# Shaping a nanobody against a PRC-barrel domain

A surface that mixes hydrophobic side chains with polar loops poses two chemical problems at once: a binder has to cover the greasy patch and find partners for the polar groups it takes out of water. This site, on a PRC-barrel domain-containing protein from Ilumatobacter, presented tyrosine, valine and leucine on strands, bordered by loops bearing serine, proline and acidic residues.

Target sequence: MTMSINEIPRNPSESYTGHEVIGSDGETVGKVTDVVYDDTTNQPTWLVVKPGFLRAEHYAPVEGSYTTEDGNIVLPFDKQWLKAAPVASGDHVMDSGLQRDLVHHYGRSVD

Starting nanobody: EVQLVESGGGVVQPGGSLRLSCVASRIDYILAVVAWYRQTPGNQRDWLATIFLDGFTNYADSVKGRFTVSRDNAKNTVYLQMNSLRPEDTALYYCRDLLRQYWGQGTLVTVSS

Folding the sequences together gives this model.
Amino acid sequence: MTMSINEIPRNPSESYTGHEVIGSDGETVGKVTDVVYDDTTNQPTWLVVKPGFLRAEHYAPVEGSYTTEDGNIVLPFDKQWLKAAPVASGDHVMDSGLQRDLVHHYGRSVD
Amino acid sequence: EVQLVESGGGVVQPGGSLRLSCVASRIDYILAVVAWYRQTPGNQRDWLATIFLDGFTNYADSVKGRFTVSRDNAKNTVYLQMNSLRPEDTALYYCRDLLRQYWGQGTLVTVSS
Repeated sequence: MTMSINEIPRNPSESYTGHEVIGSDGETVGKVTDVVYDDTTNQPTWLVVKPGFLRAEHYAPVEGSYTTEDGNIVLPFDKQWLKAAPVASGDHVMDSGLQRDLVHHYGRSVD
Repeated sequence: EVQLVESGGGVVQPGGSLRLSCVASRIDYILAVVAWYRQTPGNQRDWLATIFLDGFTNYADSVKGRFTVSRDNAKNTVYLQMNSLRPEDTALYYCRDLLRQYWGQGTLVTVSS
């Protein structure tokens, strides 16, 4: 396997949950606590990331992220950018309005 | 086994410029996410900049405006352009593959009059 992360969705027995999230500066951002899937494609689209034990959870995009050899995730932004994203609700519900806000926040939309 | 190889270090006067290069030891290994660091004796490695396969970049505040990271995907090479160099920029410069935690051996940059 070379280095392409965006080409390989993991099967259900493999999970992002519990893995560390690494910012663009190589520093730990937090850990993945949940994954949001696209209803149509059944592909992971958003990670729920907890930066610390008493910190609110935030969403991070799977798009543009890369997986390390150990299964951790490298994001194209730093911890401060993630913490500025809309805070995840306790039930991790992703409606279309929230998704539009997140896409705008990260600036990764190509549409 | 893959190793990263930095090159382009040398001695330069204050105000000068250098361009560092980072390549993989295997021609078929794609450098997808590469970060540059520097280190002075007795200190931790300081992060400088990161570039992603799609060209997205991020910089440490200490070098923003003076250093530019870029990539040439046809050559599978990542560059660090360093301008307006100061004696404080004297260090070993490393590239790092953030996906596999590979480091290069370092290339020495010395800025002195």

Every structure and binding outcome described here was computed rather than measured. Residues are numbered sequentially along each chain, not by an antibody scheme. Each variant carried two substitutions in the nanobody and was compared with the running best, initially the starting design.

1. Here p.Leu31Trp and p.Leu98His were examined. Predicted binding was greatly diminished. In CDR1, Leu31 had made no steady contact, while Leu98 in CDR3 had rested on target Gly26. The variant could not be placed reliably. A polar ring may have suited that spot poorly, although the bulky tryptophan could also have been responsible.

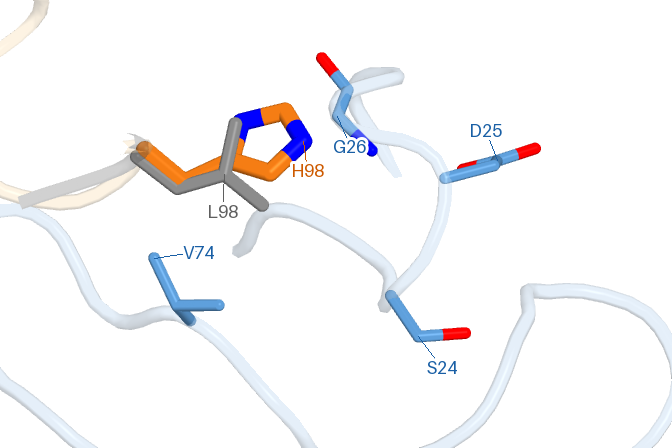
p.Leu98His overlaid on the earlier pose (old side chain gray, new orange), with target Ser24, Asp25, Gly26 and Val74 in blue. In every panel, a dashed line is a polar contact in that particular model; the description keeps to bonds found in a majority of the models.

2. Next came p.Phe52Tyr and p.Leu53Tyr. Predicted affinity for the target: much worsened. In CDR2, Phe52 had nestled among target Ser24, Tyr66, Val74, Leu75 and Pro76, and Leu53 had touched the same tyrosine. No dependable pose emerged. Burying a hydroxyl at 52, or fitting a ring at 53, may have been costly.

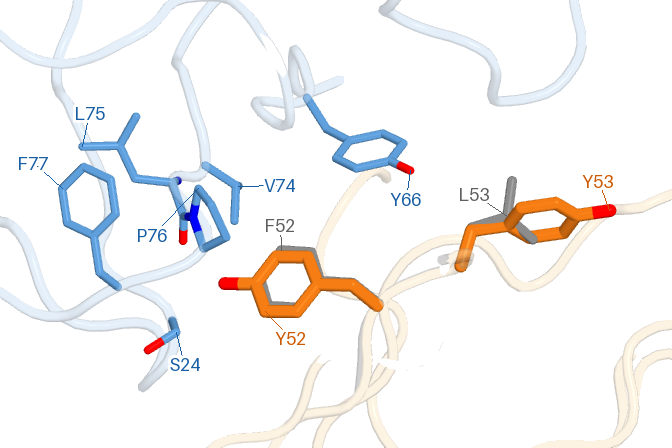
p.Phe52Tyr and p.Leu53Tyr on the earlier pose, with target Tyr66, Val74 and Pro76.

3. For this binder, p.Leu98Lys with p.Leu99Met was predicted to hinder binding severely. Leu98 had covered target Gly26. Leu99 had lain against target Tyr66 and Val74, its backbone hydrogen-bonded to that of target Glu69. The new arrangement was uncertain; a charge and two more flexible chains plausibly fitted less well than compact leucines.

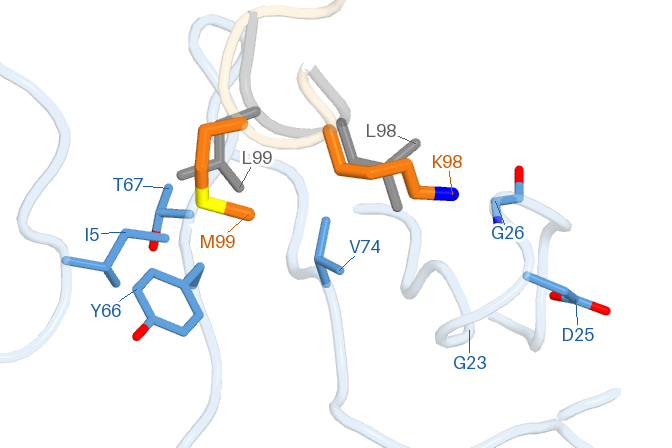
p.Leu98Lys and p.Leu99Met on the earlier pose, with target Gly26, Tyr66 and Val74.

4. Expected effect on affinity, p.Leu31Tyr with p.Thr50Tyr: strongly detrimental. Leu31 had lacked a steady partner, but Thr50 in CDR2 had touched target Ser24 and hydrogen-bonded to its backbone. No convincing complex formed, perhaps because tyrosine was too long to reproduce that close bond.

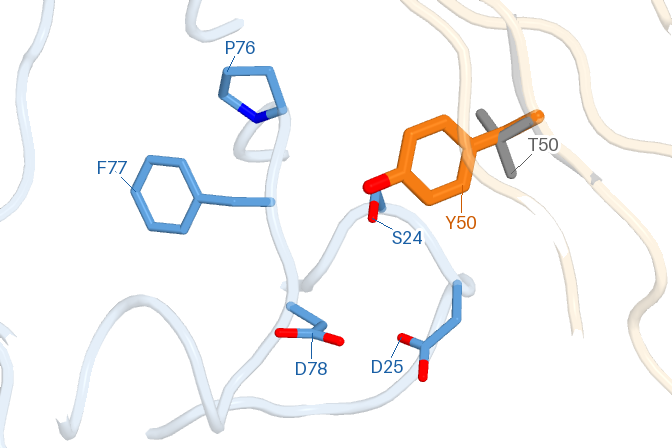
p.Thr50Tyr on the earlier pose, with target Ser24, Asp25 and Pro76.

5. Here p.Phe52Leu and p.Arg100Leu were examined. Modelled binding was essentially unaffected. Leu52 kept target Tyr66 and Pro76 but lost Ser24, Val74 and Leu75. In CDR3, Leu100 settled against target Glu69, which arginine had only grazed. Framework Trp47 gained a hydrogen bond to the target Ser24 backbone and contact with target Asp78, while Phe56 reached target Phe77. These gains may have offset the losses, but neither substitution was kept.

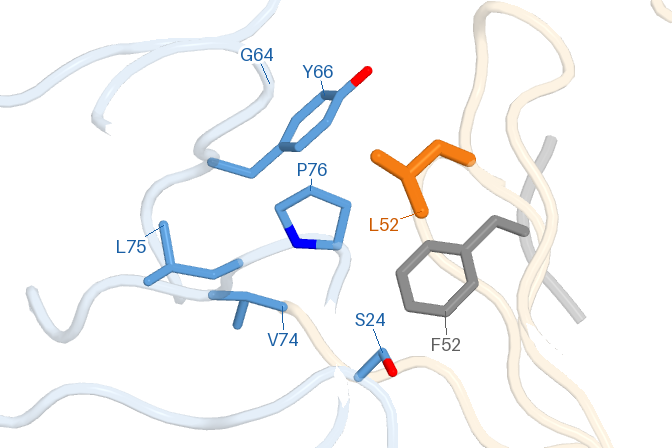
p.Phe52Leu with target Ser24, Tyr66, Val74 and Pro76.

6. Next came p.Ile30Val and p.Leu31Asp. Computed affinity for the target: improved. Ile30 had touched target Met3, whereas neither new CDR1 residue held a steady contact. Trp47 gained a hydrogen bond to the target Ser24 backbone, but that had also appeared in variant 5, so the contacts did not clearly explain the gain. This became the running best.

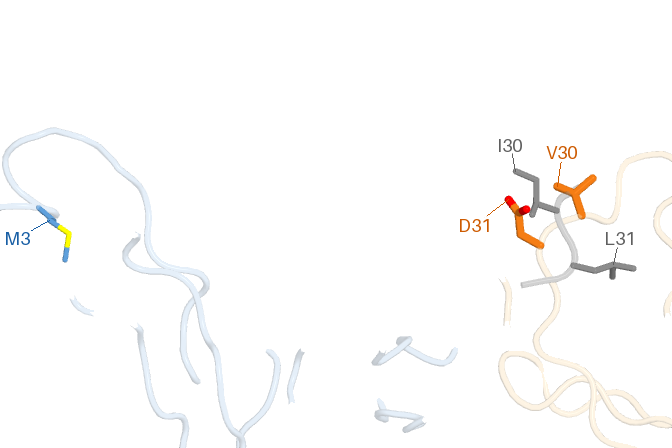
p.Ile30Val and p.Leu31Asp with target Met3.

7. For this binder, p.Asp28Gly with p.Asp54Gly was predicted to hinder binding. Position 28 in CDR1 had no steady partner before or after. In CDR2, the Asp54 backbone had hydrogen-bonded to target Tyr66, which Gly54 merely brushed. Glycine may have loosened the loops, and a new salt bridge from Arg100 to target Glu69 did not compensate.

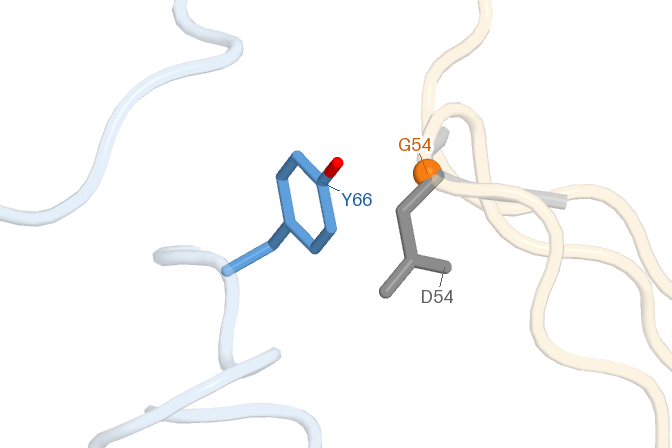
p.Asp54Gly with target Tyr66, the old binder overlaid on the new pose.

8. Expected effect on affinity, p.Phe52Asn with p.Leu98Glu: strongly detrimental. Phe52 had covered the hydrophobic patch, and in the running best Leu98 lay against target Ser24 and Val74. The variant found no trustworthy pose. Polar replacements probably covered this surface poorly, and target Asp25 may have repelled the glutamate.

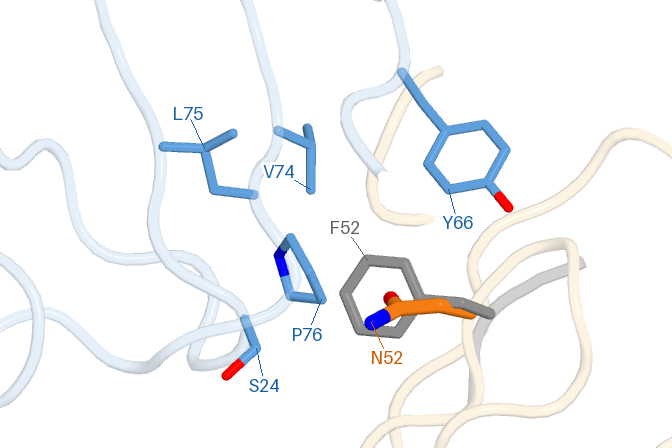
p.Phe52Asn on the earlier pose, with target Tyr66, Val74, Leu75 and Pro76.

9. Here p.Thr50Lys and p.Arg100Glu were examined. Predicted binding was sharply diminished. Thr50 had bonded to the target Ser24 backbone, and Arg100 had leaned on target Glu69. With the new pose unresolved, crowding by the long lysine and repulsion between glutamates were both possible causes.

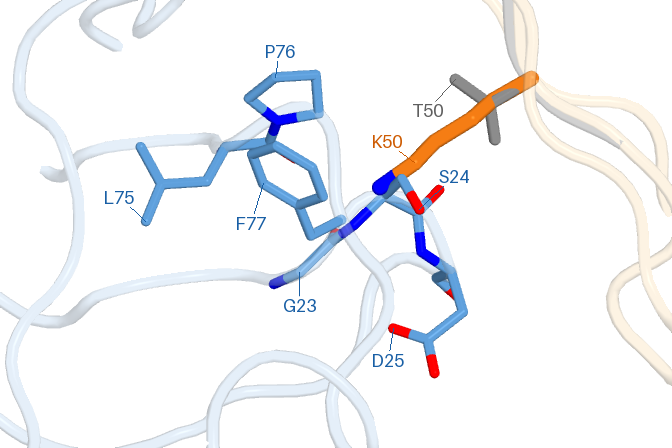
p.Thr50Lys on the earlier pose, with target Ser24, Asp25 and Pro76.

10. Next came p.Val33Trp and p.Leu99Ile. Modelled affinity for the target: much worsened. Val33 in CDR1 and Leu99 had both pressed against target Tyr66, and the variant's placement was unreliable. Tryptophan may have overfilled the space, while isoleucine, branching nearer the backbone, could have disturbed the bond to target Glu69.

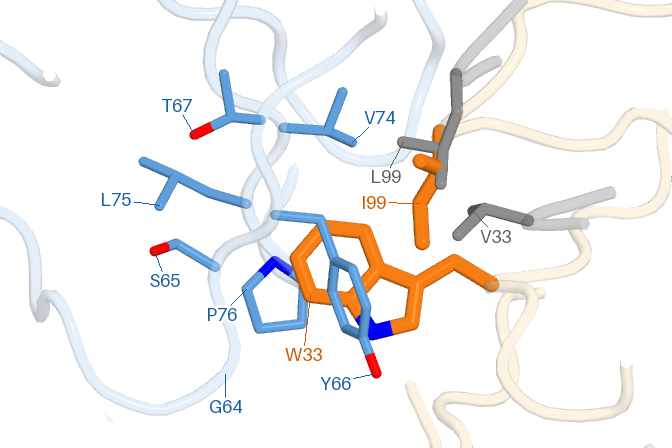
p.Val33Trp and p.Leu99Ile with target Tyr66, Thr67 and Val74.

11. For this binder, p.Asp54Leu with p.Leu99Thr was predicted to hinder binding greatly. The backbones of Asp54 and Leu99 had bonded to target Tyr66 and Glu69, respectively. No clear binding mode remained. Small, polar threonine probably could not replace leucine against target Tyr66 and Val74, though its effect was not isolated.

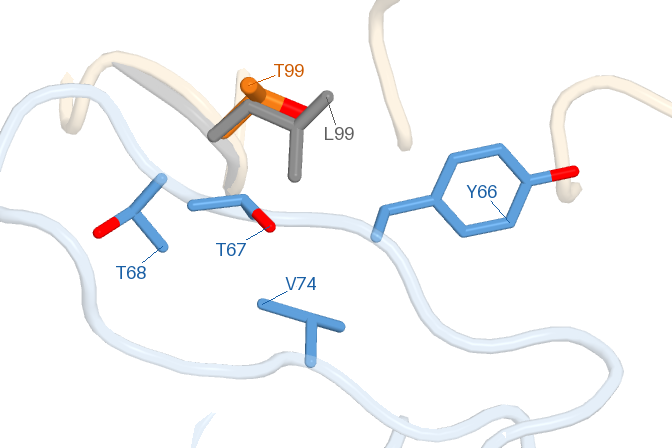
p.Leu99Thr on the earlier pose, with target Tyr66, Thr68 and Val74.

12. Expected effect on affinity, p.Phe56Glu with p.Asn58Ile: strongly detrimental. In CDR2, Phe56 had rested on target Pro76, and Asn58 had hydrogen-bonded to target Ser24. The resulting complex was doubtful. Isoleucine's side chain cannot form hydrogen bonds, which may have mattered, as may the new charge near the proline.

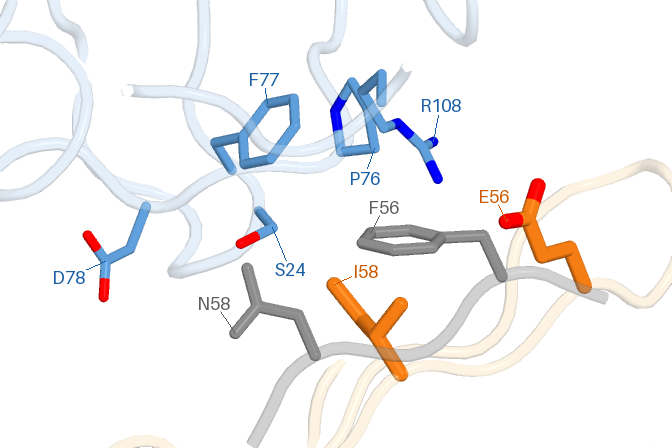
p.Phe56Glu and p.Asn58Ile with target Ser24, Pro76 and Asp78.

13. Here p.Ala32Glu and p.Phe56Val were examined. Predicted binding was enhanced. In CDR1, Glu32 reached target Tyr66, where alanine had made no steady contact, while Val56 only skimmed target Pro76. Asn58 switched its hydrogen bond from target Ser24 to the backbone of that proline, and Leu98 lost target Val74. The ring at 56 thus seemed dispensable, although neither substitution could be credited alone. Both entered the running best.

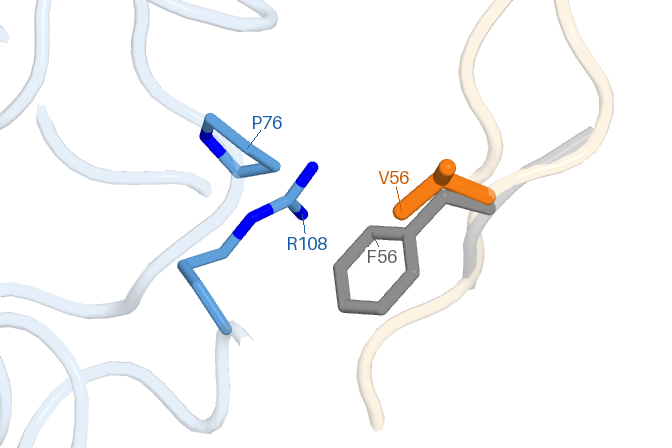
p.Phe56Val with target Pro76 and Arg108.

14. Next came p.Phe52Val and p.Leu99Arg. Computed affinity for the target: much worsened. Phe52 and Leu99 had shared target Tyr66 and Val74, with Leu99 now also reaching target Thr68. The variant had no well-defined pose. Shrinking one residue and charging the other probably spoiled that hydrophobic cover.

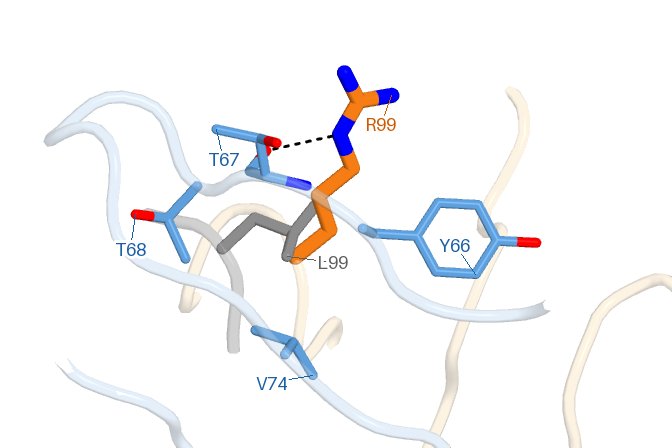
p.Leu99Arg with target Tyr66, Thr68 and Val74.

15. For this binder, p.Leu53Ile with p.Leu98Thr was predicted to hinder binding severely. Leu53 had contacted target Tyr66, and Leu98 target Gly26. The new orientation was uncertain. Both replacements branch next to the backbone, so leucine's shape may have mattered as well as its hydrophobicity.

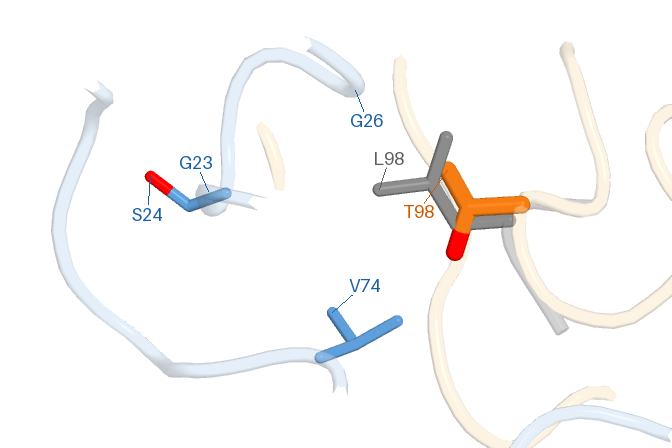
p.Leu98Thr on the earlier pose, with target Ser24, Gly26 and Val74.

16. Expected effect on affinity, p.Asp31Leu with p.Arg100Gly: beneficial. Position 31, leucine again, still had no steady partner. Gly100 scarcely met target Glu69, where arginine had rested, but Tyr102 in CDR3 now hydrogen-bonded to that glutamate, perhaps because room had opened. Asn58 regained its bond to target Ser24, and Leu98 its contact with target Val74. Meanwhile Glu32 left target Tyr66, and Trp47 lost its bond to the target backbone. The pair was carried forward.

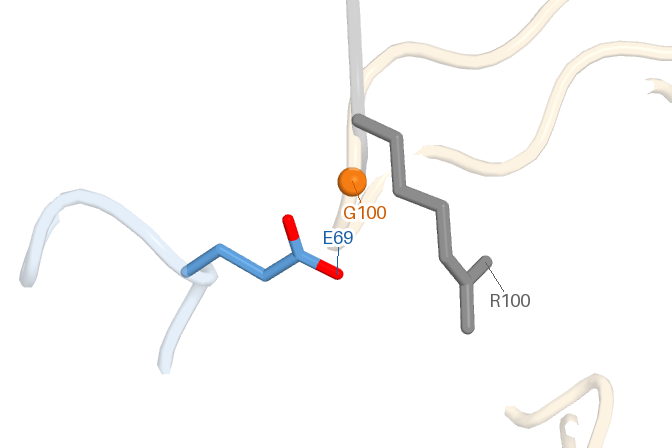
p.Arg100Gly with target Glu69.

17. Here p.Asp54Tyr and p.Leu98Trp were examined. Modelled binding was greatly diminished. Asp54 had grazed target Tyr66, and Leu98 had covered target Gly26 and Val74. The nanobody now sat differently: Tyr54 met the target's own Arg100 and Asp101, bonding to the latter through its backbone, while Trp98 lay on target Trp81, Ala84 and His105. The larger rings may not have fitted the original arrangement.

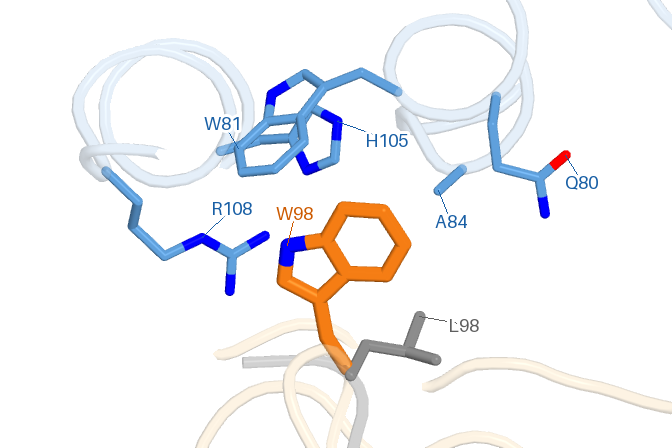
p.Leu98Trp with target Trp81, Ala84 and His105, the old binder overlaid on the new pose.

The overall best was variant 16, predicted to bind far better than the starting design, with a confidently modelled interface. It retained p.Ile30Val, p.Ala32Glu, p.Phe56Val and p.Arg100Gly.

Final nanobody: EVQLVESGGGVVQPGGSLRLSCVASRIDYVLEVVAWYRQTPGNQRDWLATIFLDGVTNYADSVKGRFTVSRDNAKNTVYLQMNSLRPEDTALYYCRDLLGQYWGQGTLVTVSS

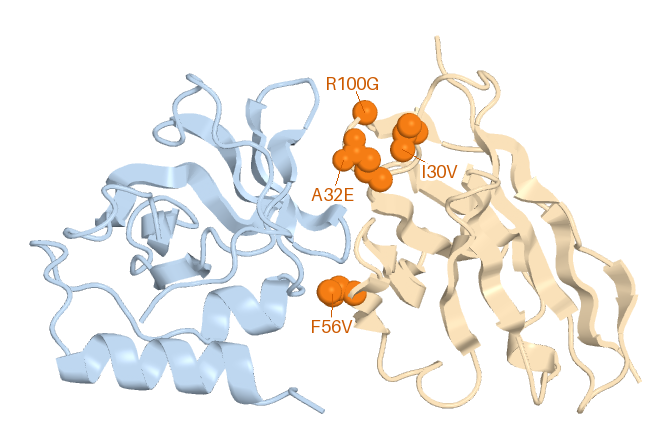
The final complex, with the target pale blue, the binder pale orange and side chains differing from the start as orange spheres.

For this target, the predictions favored a closely fitted hydrophobic centre. Phe52 spanned target Tyr66 and Val74 to Pro76, while Val33, Leu53 and Leu99 gathered around that tyrosine and Leu98 covered target Gly26 and Val74. Around this centre they favored neutral hydrogen-bonding side chains: Thr50 and Asn58 at target Ser24, framework Tyr37 at the target Asp25 backbone, and Tyr102 at target Glu69. Trp47 added an aromatic face against target Ser24 and Asp25.

Predicted gains came at the margins, in pairs that included a smaller residue at 30, 56 or 100. The predictions disfavored variants with polar residues at 52, long side chains at 50, bulk at 33, or any tested replacement at 53, 54, 98 or 99, even conservative ones. Because substitutions always came in pairs, these warnings apply more firmly to the combinations than to any single position.